The residue I'd look at first on this target is a proline. It sits just past a short loop, at the start of a helix, and in the starting model three separate side chains of the antibody rest against it. The target is a four helix bundle protein from Pseudomonadota, and the binder is an antibody Fv, a VH paired with a VL. The structures and binding effects here are all computed, not measured, and any of them may be wrong.

Target sequence: MTQKIRDHKDLEVWKKGKTLVKEIYLITAQFPPTEKYNLSSQMQRAAISIPANIAEGYMRASRKEYLQFLAIASGSASELETLIIIAAELGFIKPAQTIILSKTADDLRRMLFGLRQKLAQTPKPNTQNPIAA
Starting binder, VH then VL: VH: EVQLQESGPSLVKPSQTLSLTCSVTGDSFTSGYVSWIRKFPGNKLEYMGYIVLNGNTDYHPSLKSRISITRDTSKNQYYLQLNSVTTEDTATYYCASILTLVWGAGTTVTVSS VL: DIVLTQSPATLSVTPGDSVSLSCRASQSVDEALHWYQQKSHESPRLLIKYADRLVSGIPSRFSGSGSGTDFTLSINSVETEDFGMYFCQQLVEDPLTFGGGTKLEIK

Predicted structure:
């Protein structure tokens, strides 16, 4: 049965972003307490920004605004990937776990790029219900 | 551009300690994660272990009793020591940062009397 | 440790042939598998990351596929510069183990 997108919660990119937020909170809970307001906080904010901006953009009336929020989400995914690598280099995340988290952030950027390309190429009147990535 | 270069002796006698240096050069984005990998004459690669900026190490279990990886951040250098070598430790040794996908050129070490 | 078994150990081909190299994992590594090429007297060069993502600057005749436990590196129309060793590496579990390698050599 083909699923129609009715809500941002039906978007695969939103679901994957939400899952990554949980993973980032779990991993940053293991960081030294001195990072609570530094690296842990920055990683958590970057992670939250991804699904939050997807949701915010989805309900906007204009396609231009939707694309802008998706661009912000994509930038946050890039920021998060960078912070994951830094955390690994500092010894806070093991190499294997770093690679899995980094791949997830990269997957989100690729999904967001695809969605933005489809929206920019499709002049259909209703932008509030885009096809899932 | 980050570059890694291994240096050290090309010949080590059995029962001695193999000591290698990895020098990291390039721009201000230095690698904070350095691993040592070796390639045996039969072309088998072995991941030996790593060190990160906070000094934490992790070693392959088969080497744990005789390997030490250390660093000197002021020189941007990373060191491998392998104790009690045998002819089976003859290999080409690489330092690498797998997270940034940069490998050194490798240095061949022969263990022979 | 996750064991990666590469086959065949040696593959002899004529330039222009298309080939496939196999890497099998002892347990699932999802898509967290890289492919490297190592030519004589050179350091390893990353070809494919995450099973199927061609690295920038690597010729398009290289491609990767697979997920879970079975992975394939394909070379469409082998060129003379492609001869050498090929390794897979799993990136899901420390230690980040390598396969035993496949030697691609001229027939």

Numbering simply runs along each chain as shown, so it won't match the usual antibody schemes.

That proline is target Pro95. Before it come the end of one helix (Ala88, Glu89, Leu90) and the loop Gly91 to Lys94; after it, the next helix runs through Ile99, Ile100 and Lys103 to Asp106, Asp107 and Arg110. In the starting model VH covers the loop side, with Tyr33 and Tyr50 against Pro95. VL covers the second helix, where Glu31 forms a salt bridge with target Lys103 and Arg53 forms salt bridges with target Asp106 and Asp107.

Start with VH L53P, in CDR-H2. When introduced into this binder, L53P is predicted to impair binding to the target badly. In the parent sequence, Leu53 makes a backbone-to-backbone hydrogen bond with target Glu89 and lies against Glu89 and Leu90. The model gives no trustworthy placement for Pro53, so there are no new contacts to compare. Proline restricts the backbone, which probably suits a backbone-bonded position poorly. Leu53 stays.

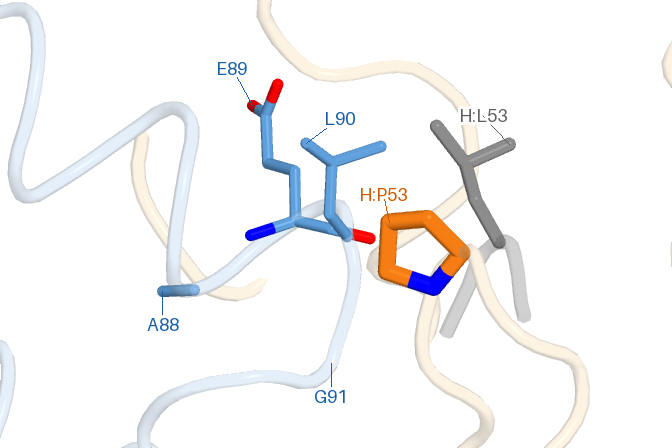
Close-up of VH L53P laid onto the earlier design's pose, with the old side chain in gray, the new one in orange, and target Ala88, Glu89, Leu90 and Gly91 in blue. Only one of the repeated predictions is pictured each time, with dashes for its possible hydrogen bonds; the description keeps to bonds found in a majority of the models.

Now VL A32Y, in CDR-L1. A32Y vs. the parent sequence: predicted to be much stronger. Ala32 has no steady contact with the target, while Tyr32 lies against target Ile100 and Lys103. Elsewhere, VL Asp94 gains a side-chain hydrogen bond to the backbone of target Ala96, while VH Leu53 and Leu99 each lose a packing contact. The likely reason is size: a broad aromatic ring can cover a surface that alanine leaves bare. A32Y is carried forward.

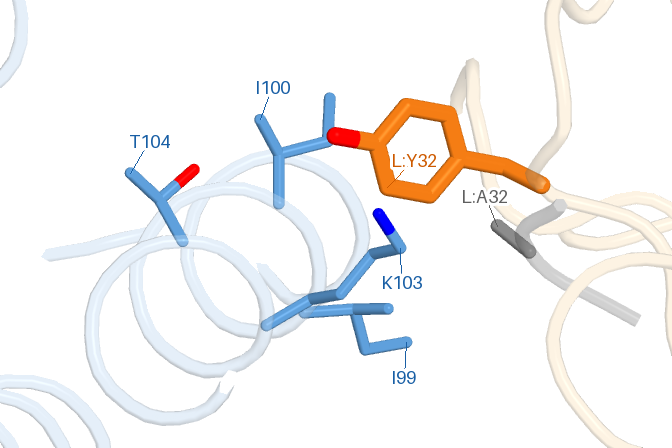
Close-up of VL A32Y, with target Ile99, Ile100, Lys103 and Thr104 drawn.

The next variant has two mutations, VH V52A in CDR-H2 and VL E93Q in CDR-L3. Scored the V52A plus E93Q variant; the predicted verdict is beneficial. Val52 rests on target Gly91, whereas Ala52 makes only light contact from Ala88 to Gly91. Residue 93 grazes target Ala96 before and after. The gains are nearby: VH Asn54 now packs against target Leu90, and VH Asp58 forms a salt bridge with target Lys94. VL Asp94 loses its packing on Pro95. Perhaps the smaller alanine lets the loop settle closer, but the two mutations aren't separated. Both are kept.

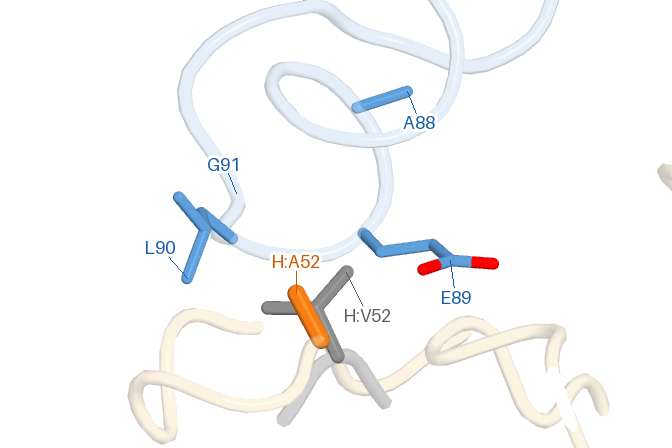
Close-up of VH V52A, with target Ala88, Glu89, Leu90 and Gly91 drawn.

Another pair: VH D58L in CDR-H2 and VL L96I in CDR-L3. The D58L plus L96I change seems to hurt, and the predicted loss is large. Leu58 has no steady contact, so the salt bridge to target Lys94 is gone, as expected when an acid becomes a hydrocarbon. Ile96 only brushes target Pro95, where Leu96 had packed against Ala96, and VL Asp94 also loses its contacts with Ala96. The variant can't say which mutation costs more. The parent sequence is unchanged.

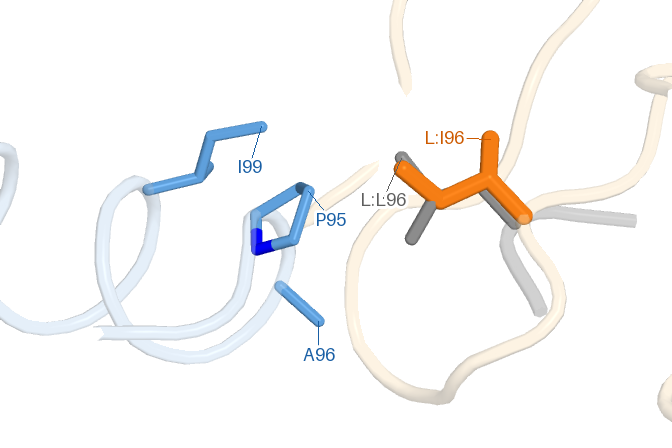
Close-up of VL L96I, with target Pro95, Ala96 and Ile99 drawn.

VL L96E tests that CDR-L3 position by itself. Once the L96E variant is considered, binding to the target is expected to decrease sharply relative to the parent sequence. Leu96 sits on target Ala96; Glu96 holds no steady contact. The damage spreads too, with VL Asp94 losing Ala96 and VH Asp58 losing its salt bridge to Lys94. A charged acid is probably a poor match for a small apolar residue like Ala96. Leu96 stays.

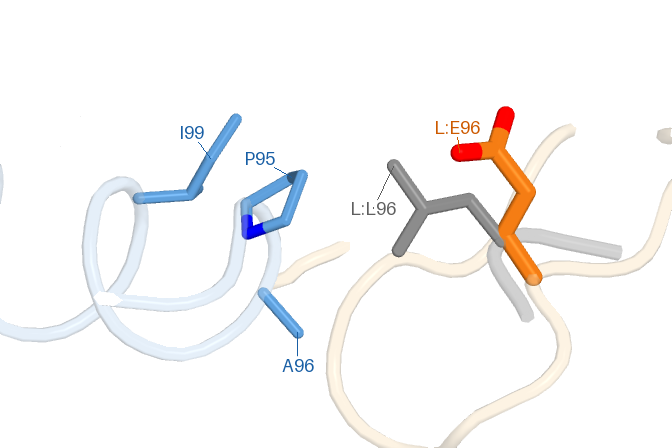
Close-up of VL L96E, with target Pro95, Ala96 and Ile99 drawn.

Back to CDR-L1 with VL Y32N. When introduced into this binder, Y32N is predicted to impair binding to the target severely. Tyr32 packs against target Ile100 and Lys103, and Asn32 touches the same two only lightly. VL Tyr50 picks up a side-chain hydrogen bond to the backbone of target Ile99, which evidently doesn't make up for it in the prediction. Asparagine is smaller and has no ring, so it likely covers less of this patch. Tyr32 is retained.

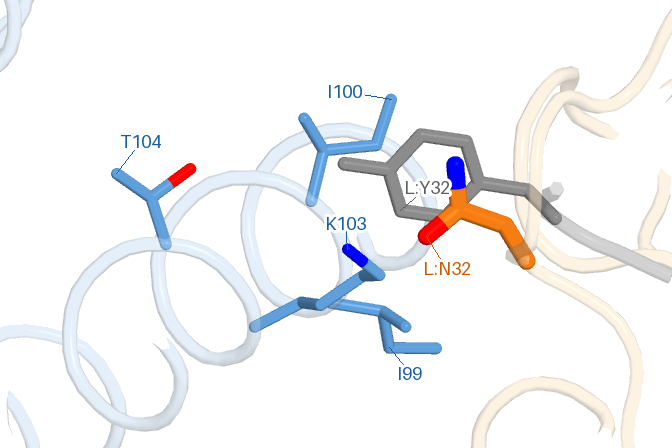
Close-up of VL Y32N, with target Ile99, Ile100, Lys103 and Thr104 drawn.

Two mutations again: VH A52K in CDR-H2 and VL D94F in CDR-L3. A52K plus D94F vs. the parent sequence: predicted to be far weaker. Ala52 has only light contacts around target Glu89 and Gly91, while Asp94 bonds through its side chain to the backbone of target Ala96. Neither new side chain is placed reliably, so the contacts can't explain the drop in detail. One plain point is that phenylalanine's side chain can't replace aspartate's hydrogen bond. Neither mutation is kept.

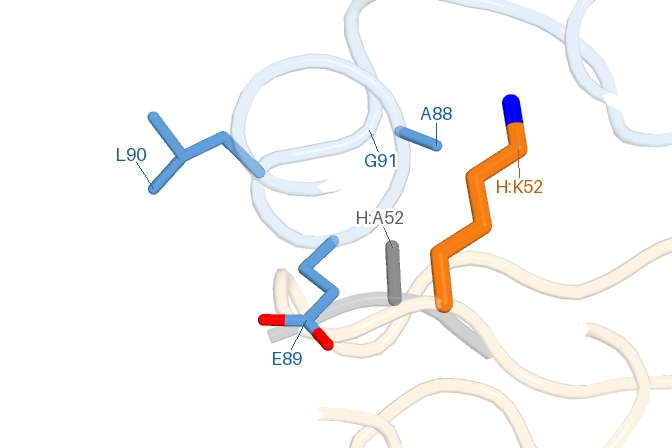
Close-up of VH A52K, with target Ala88, Glu89, Leu90 and Gly91 drawn.

Next, VH Y33L in CDR-H1 with VH N56R in CDR-H2. Scored the Y33L plus N56R variant; the predicted verdict is beneficial. Tyr33 gives up quite a lot: side-chain hydrogen bonds to the backbone of target Ala88 and Ile93, and packing on Ala88 and Pro95. Leu33 keeps only the Ala88 packing. Asn56 merely grazes target Gly91, but Arg56 bonds to the Gly91 backbone and lies along Lys94, despite the like charges. Arginine's longer reach may offset what the tyrosine gave, though the pair was only tested together. Both mutations join the parent sequence.

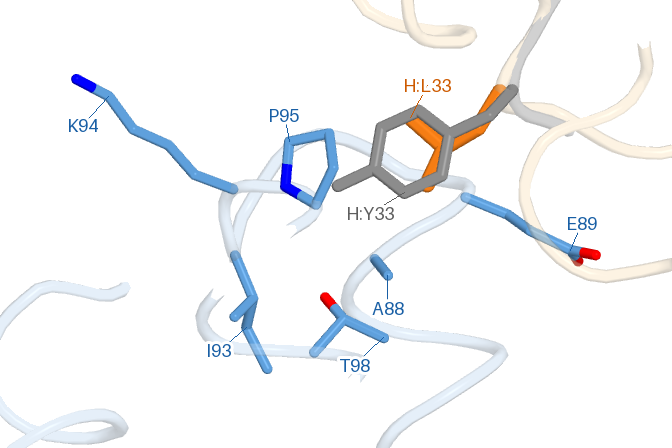
Close-up of VH Y33L, with target Ala88, Glu89, Ile93, Lys94, Pro95 and Thr98 drawn.

VL L96R puts a basic residue at the CDR-L3 position. The L96R change seems to hurt, according to the prediction, though less drastically than the acid did. Arg96 swaps packing on target Ala96 for light contact with Pro95 and Ile99. VL Tyr32 gains packing on Ile99, but VH Asp58 loses its salt bridge with Lys94. Here too, a charged side chain is probably a poor partner for an apolar spot. Leu96 stays.

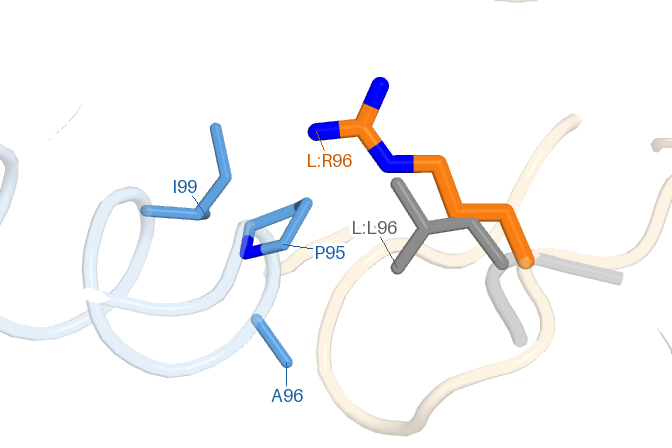
Close-up of VL L96R, with target Pro95, Ala96 and Ile99 drawn.

Then VH I98V in CDR-H3 together with VL D94Y in CDR-L3. Once the I98V plus D94Y variant is considered, binding is expected to decrease greatly relative to the parent sequence. Val98 still rests on target Pro95, as Ile98 did. Tyr94 holds nothing steadily, whereas Asp94 packed on Pro95 and Ala96 and bonded to the Ala96 backbone. VH Arg56 also comes off Lys94, and VL Leu96 comes off Ala96. The contacts point towards the lost aspartate, but the variant doesn't isolate it. The parent sequence stands.

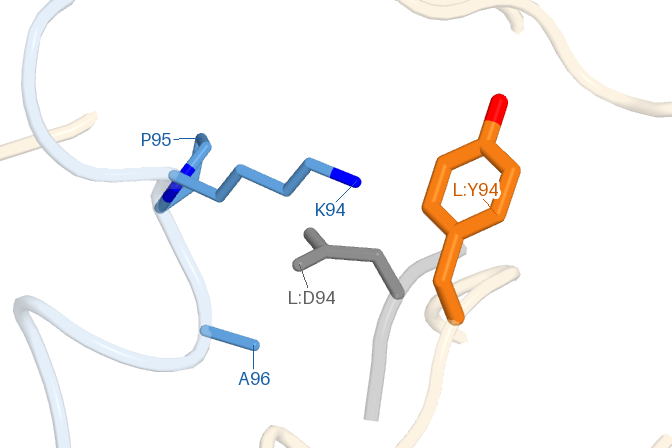
Close-up of VL D94Y, with target Lys94, Pro95 and Ala96 drawn.

VH Y50A in CDR-H2 comes with VH L99Y in CDR-H3. When introduced into this binder, Y50A plus L99Y is predicted to impair binding to the target heavily. Tyr99 actually gains contacts, packing on target Ala88, Thr98 and Ile99 and hydrogen bonding to Thr98, where Leu99 made only light ones. Ala50 loses the packing on Pro95, presumably because it is too small to reach. VH Leu33, Asp58 and Ile98 also lose their contacts. Richer contacts at one residue don't guarantee a better prediction. Neither mutation is adopted.

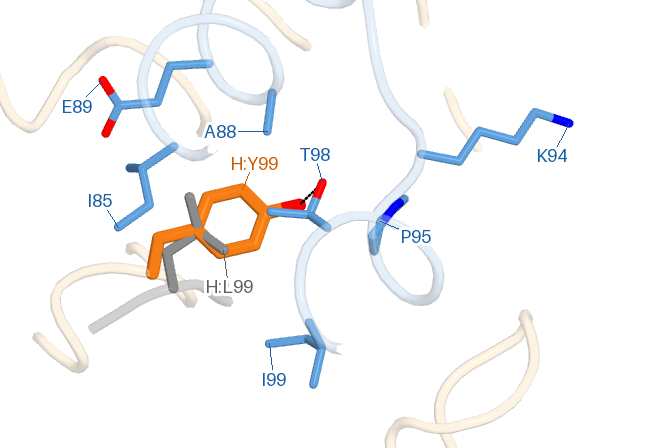
Close-up of VH L99Y, with target Ile85, Ala88, Glu89, Lys94, Pro95, Thr98 and Ile99 drawn.

VL L96W tries a large aromatic in CDR-L3. L96W vs. the parent sequence: predicted to be weaker. Trp96 packs on target Pro95 and Ile99 instead of Ala96. VH Asn54 gains a backbone-to-backbone bond with Leu90, and VL Tyr32 reaches Ile99. Against that, VH Asp58 loses its salt bridge with Lys94, and VL Asp94 loses its bond to the Ala96 backbone. My guess is that the extra bulk disturbs its neighbors. Leu96 remains.

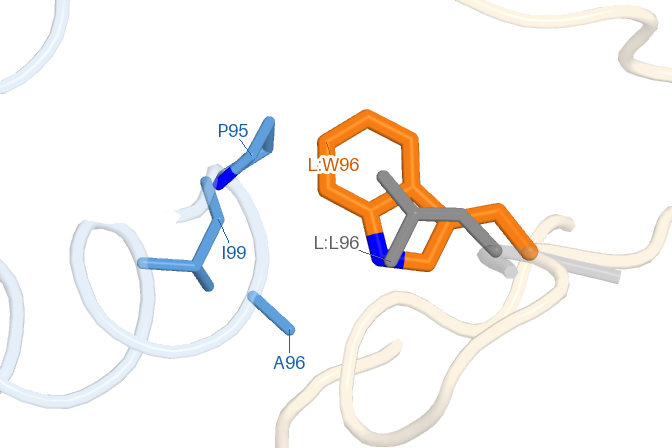
Close-up of VL L96W, with target Pro95, Ala96 and Ile99 drawn.

VH L99M is a gentle swap in CDR-H3. Scored the L99M variant; the predicted verdict is inconsequential. Leu99 touches target Ile85, Ala88, Glu89 and Thr98 lightly, while Met99 packs more firmly on Ile85 and Thr98. Both side chains are hydrophobic and similar in size, which fits a level result. With nothing gained, Leu99 is kept.

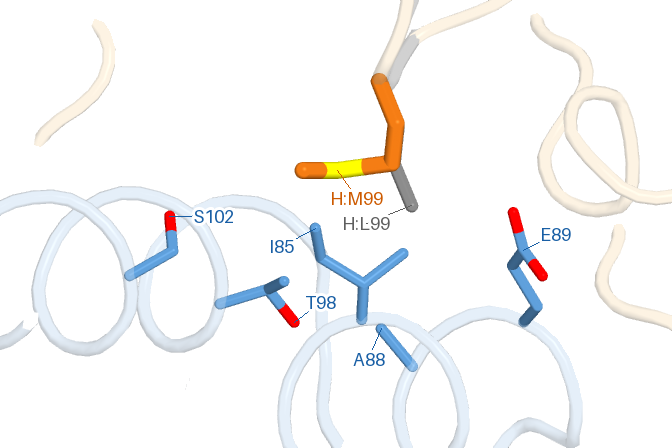
Close-up of VH L99M, with target Ile85, Ala88, Glu89, Thr98 and Ser102 drawn.

Both chains have a tyrosine at position 50, and this variant changes the two together: VH Y50Q and VL Y50D, each in its CDR2. The double change seems to hurt, with a large predicted loss. VH Gln50 still rests on target Pro95. VL Asp50 keeps Lys103 but loses Ile99, plausibly because it is short and has no ring. VH Asn54, Asp58 and Ile98 each lose a contact as well. The blame can't be divided, and both tyrosines stay.

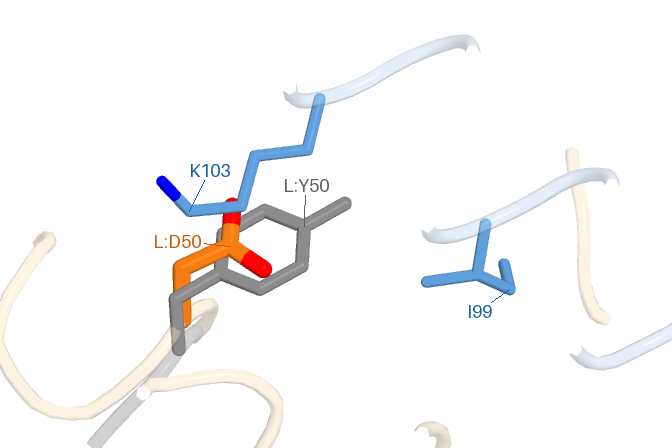
Close-up of VL Y50D, with target Ile99 and Lys103 drawn.

VH R56D in CDR-H2 is paired with VL Y32G in CDR-L1. Once the R56D plus Y32G variant is considered, binding is expected to fall far below the parent sequence. Asp56 only skims target Gly91, losing the backbone hydrogen bond and the packing on Lys94. Gly32 has no steady contact, which is natural for a residue with no side chain to cover Ile100 and Lys103. VL Asp94 lets go of Ala96 too. Two contact sites go at once, so neither gets sole blame. Arg56 and Tyr32 remain.

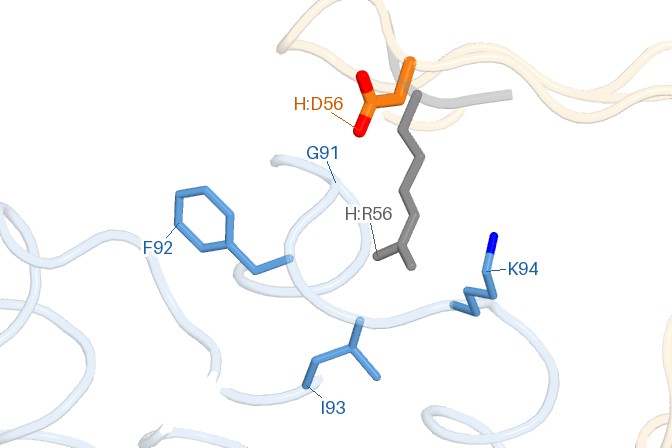
Close-up of VH R56D, with target Gly91, Phe92, Ile93 and Lys94 drawn.

VH A52H returns to CDR-H2. When introduced into this binder, A52H is predicted to impair binding to the target. On paper His52 looks good: a side-chain hydrogen bond to the backbone of target Ala88 and packing on Gly91, where Ala52 had only light contacts. But VH Leu33 loses Ala88, Leu53 loses Leu90 and Asn54 loses Gly91. The larger ring may crowd the residues around it. Ala52 stays.

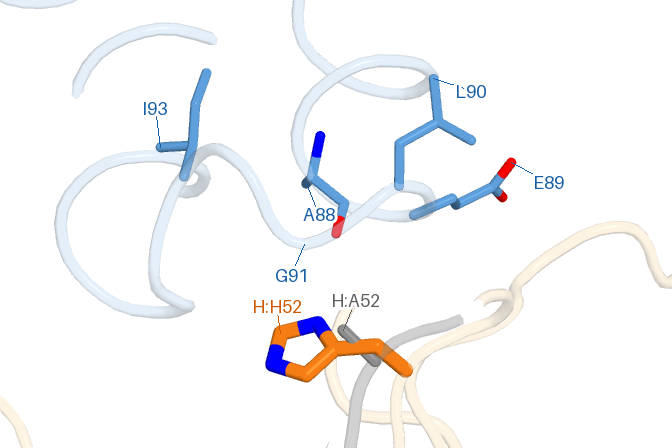
Close-up of VH A52H, with target Ala88, Glu89, Leu90, Gly91 and Ile93 drawn.

So the best design overall carries VH Y33L, V52A and N56R with VL A32Y and E93Q, and is predicted to bind far more strongly than the start.

Final binder, VH then VL: VH: EVQLQESGPSLVKPSQTLSLTCSVTGDSFTSGLVSWIRKFPGNKLEYMGYIALNGRTDYHPSLKSRISITRDTSKNQYYLQLNSVTTEDTATYYCASILTLVWGAGTTVTVSS VL: DIVLTQSPATLSVTPGDSVSLSCRASQSVDEYLHWYQQKSHESPRLLIKYADRLVSGIPSRFSGSGSGTDFTLSINSVETEDFGMYFCQQLVQDPLTFGGGTKLEIK

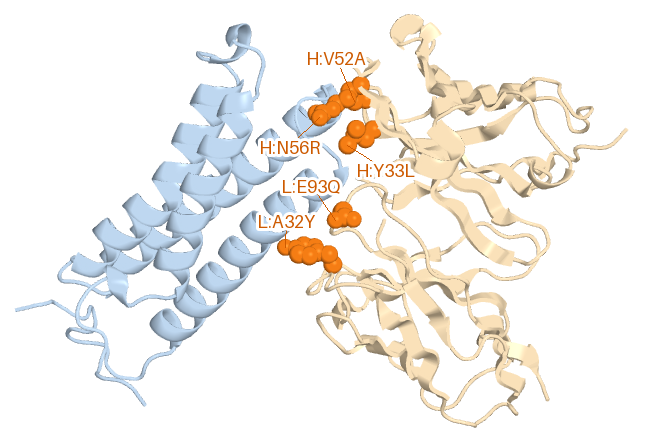
The whole final complex, with the target in pale blue, the binder in pale orange, and the side chains that differ from the start shown as orange spheres.

What does this target want from a binder? On the second helix, the predictions favor a large aromatic at VL 32 over target Ile100 and Lys103; Ala and Asn both fare much worse there, and Gly does too, though only in a pair. VL 96 favors leucine against Ala96. Glu, Arg and Trp each lose on their own, and Ile loses alongside another mutation. Asp at VL 94, bonding to the Ala96 backbone, looks worth keeping, but its aromatic replacements were only tried in pairs.

On the loop side, keep Leu at VH 53 and avoid proline. Keep VH 52 small: His is predicted worse alone, and Lys in a pair, while the gain from Ala came with E93Q. An acid at VH 58 suits Lys94, and Arg at VH 56 can reach the Gly91 backbone, but the evidence for both comes from paired mutations. The same goes for the two tyrosines at position 50. VH 99 tolerates Leu or Met equally. Above all, check the neighbors: several variants gain a contact at the mutated residue and are still predicted to bind worse.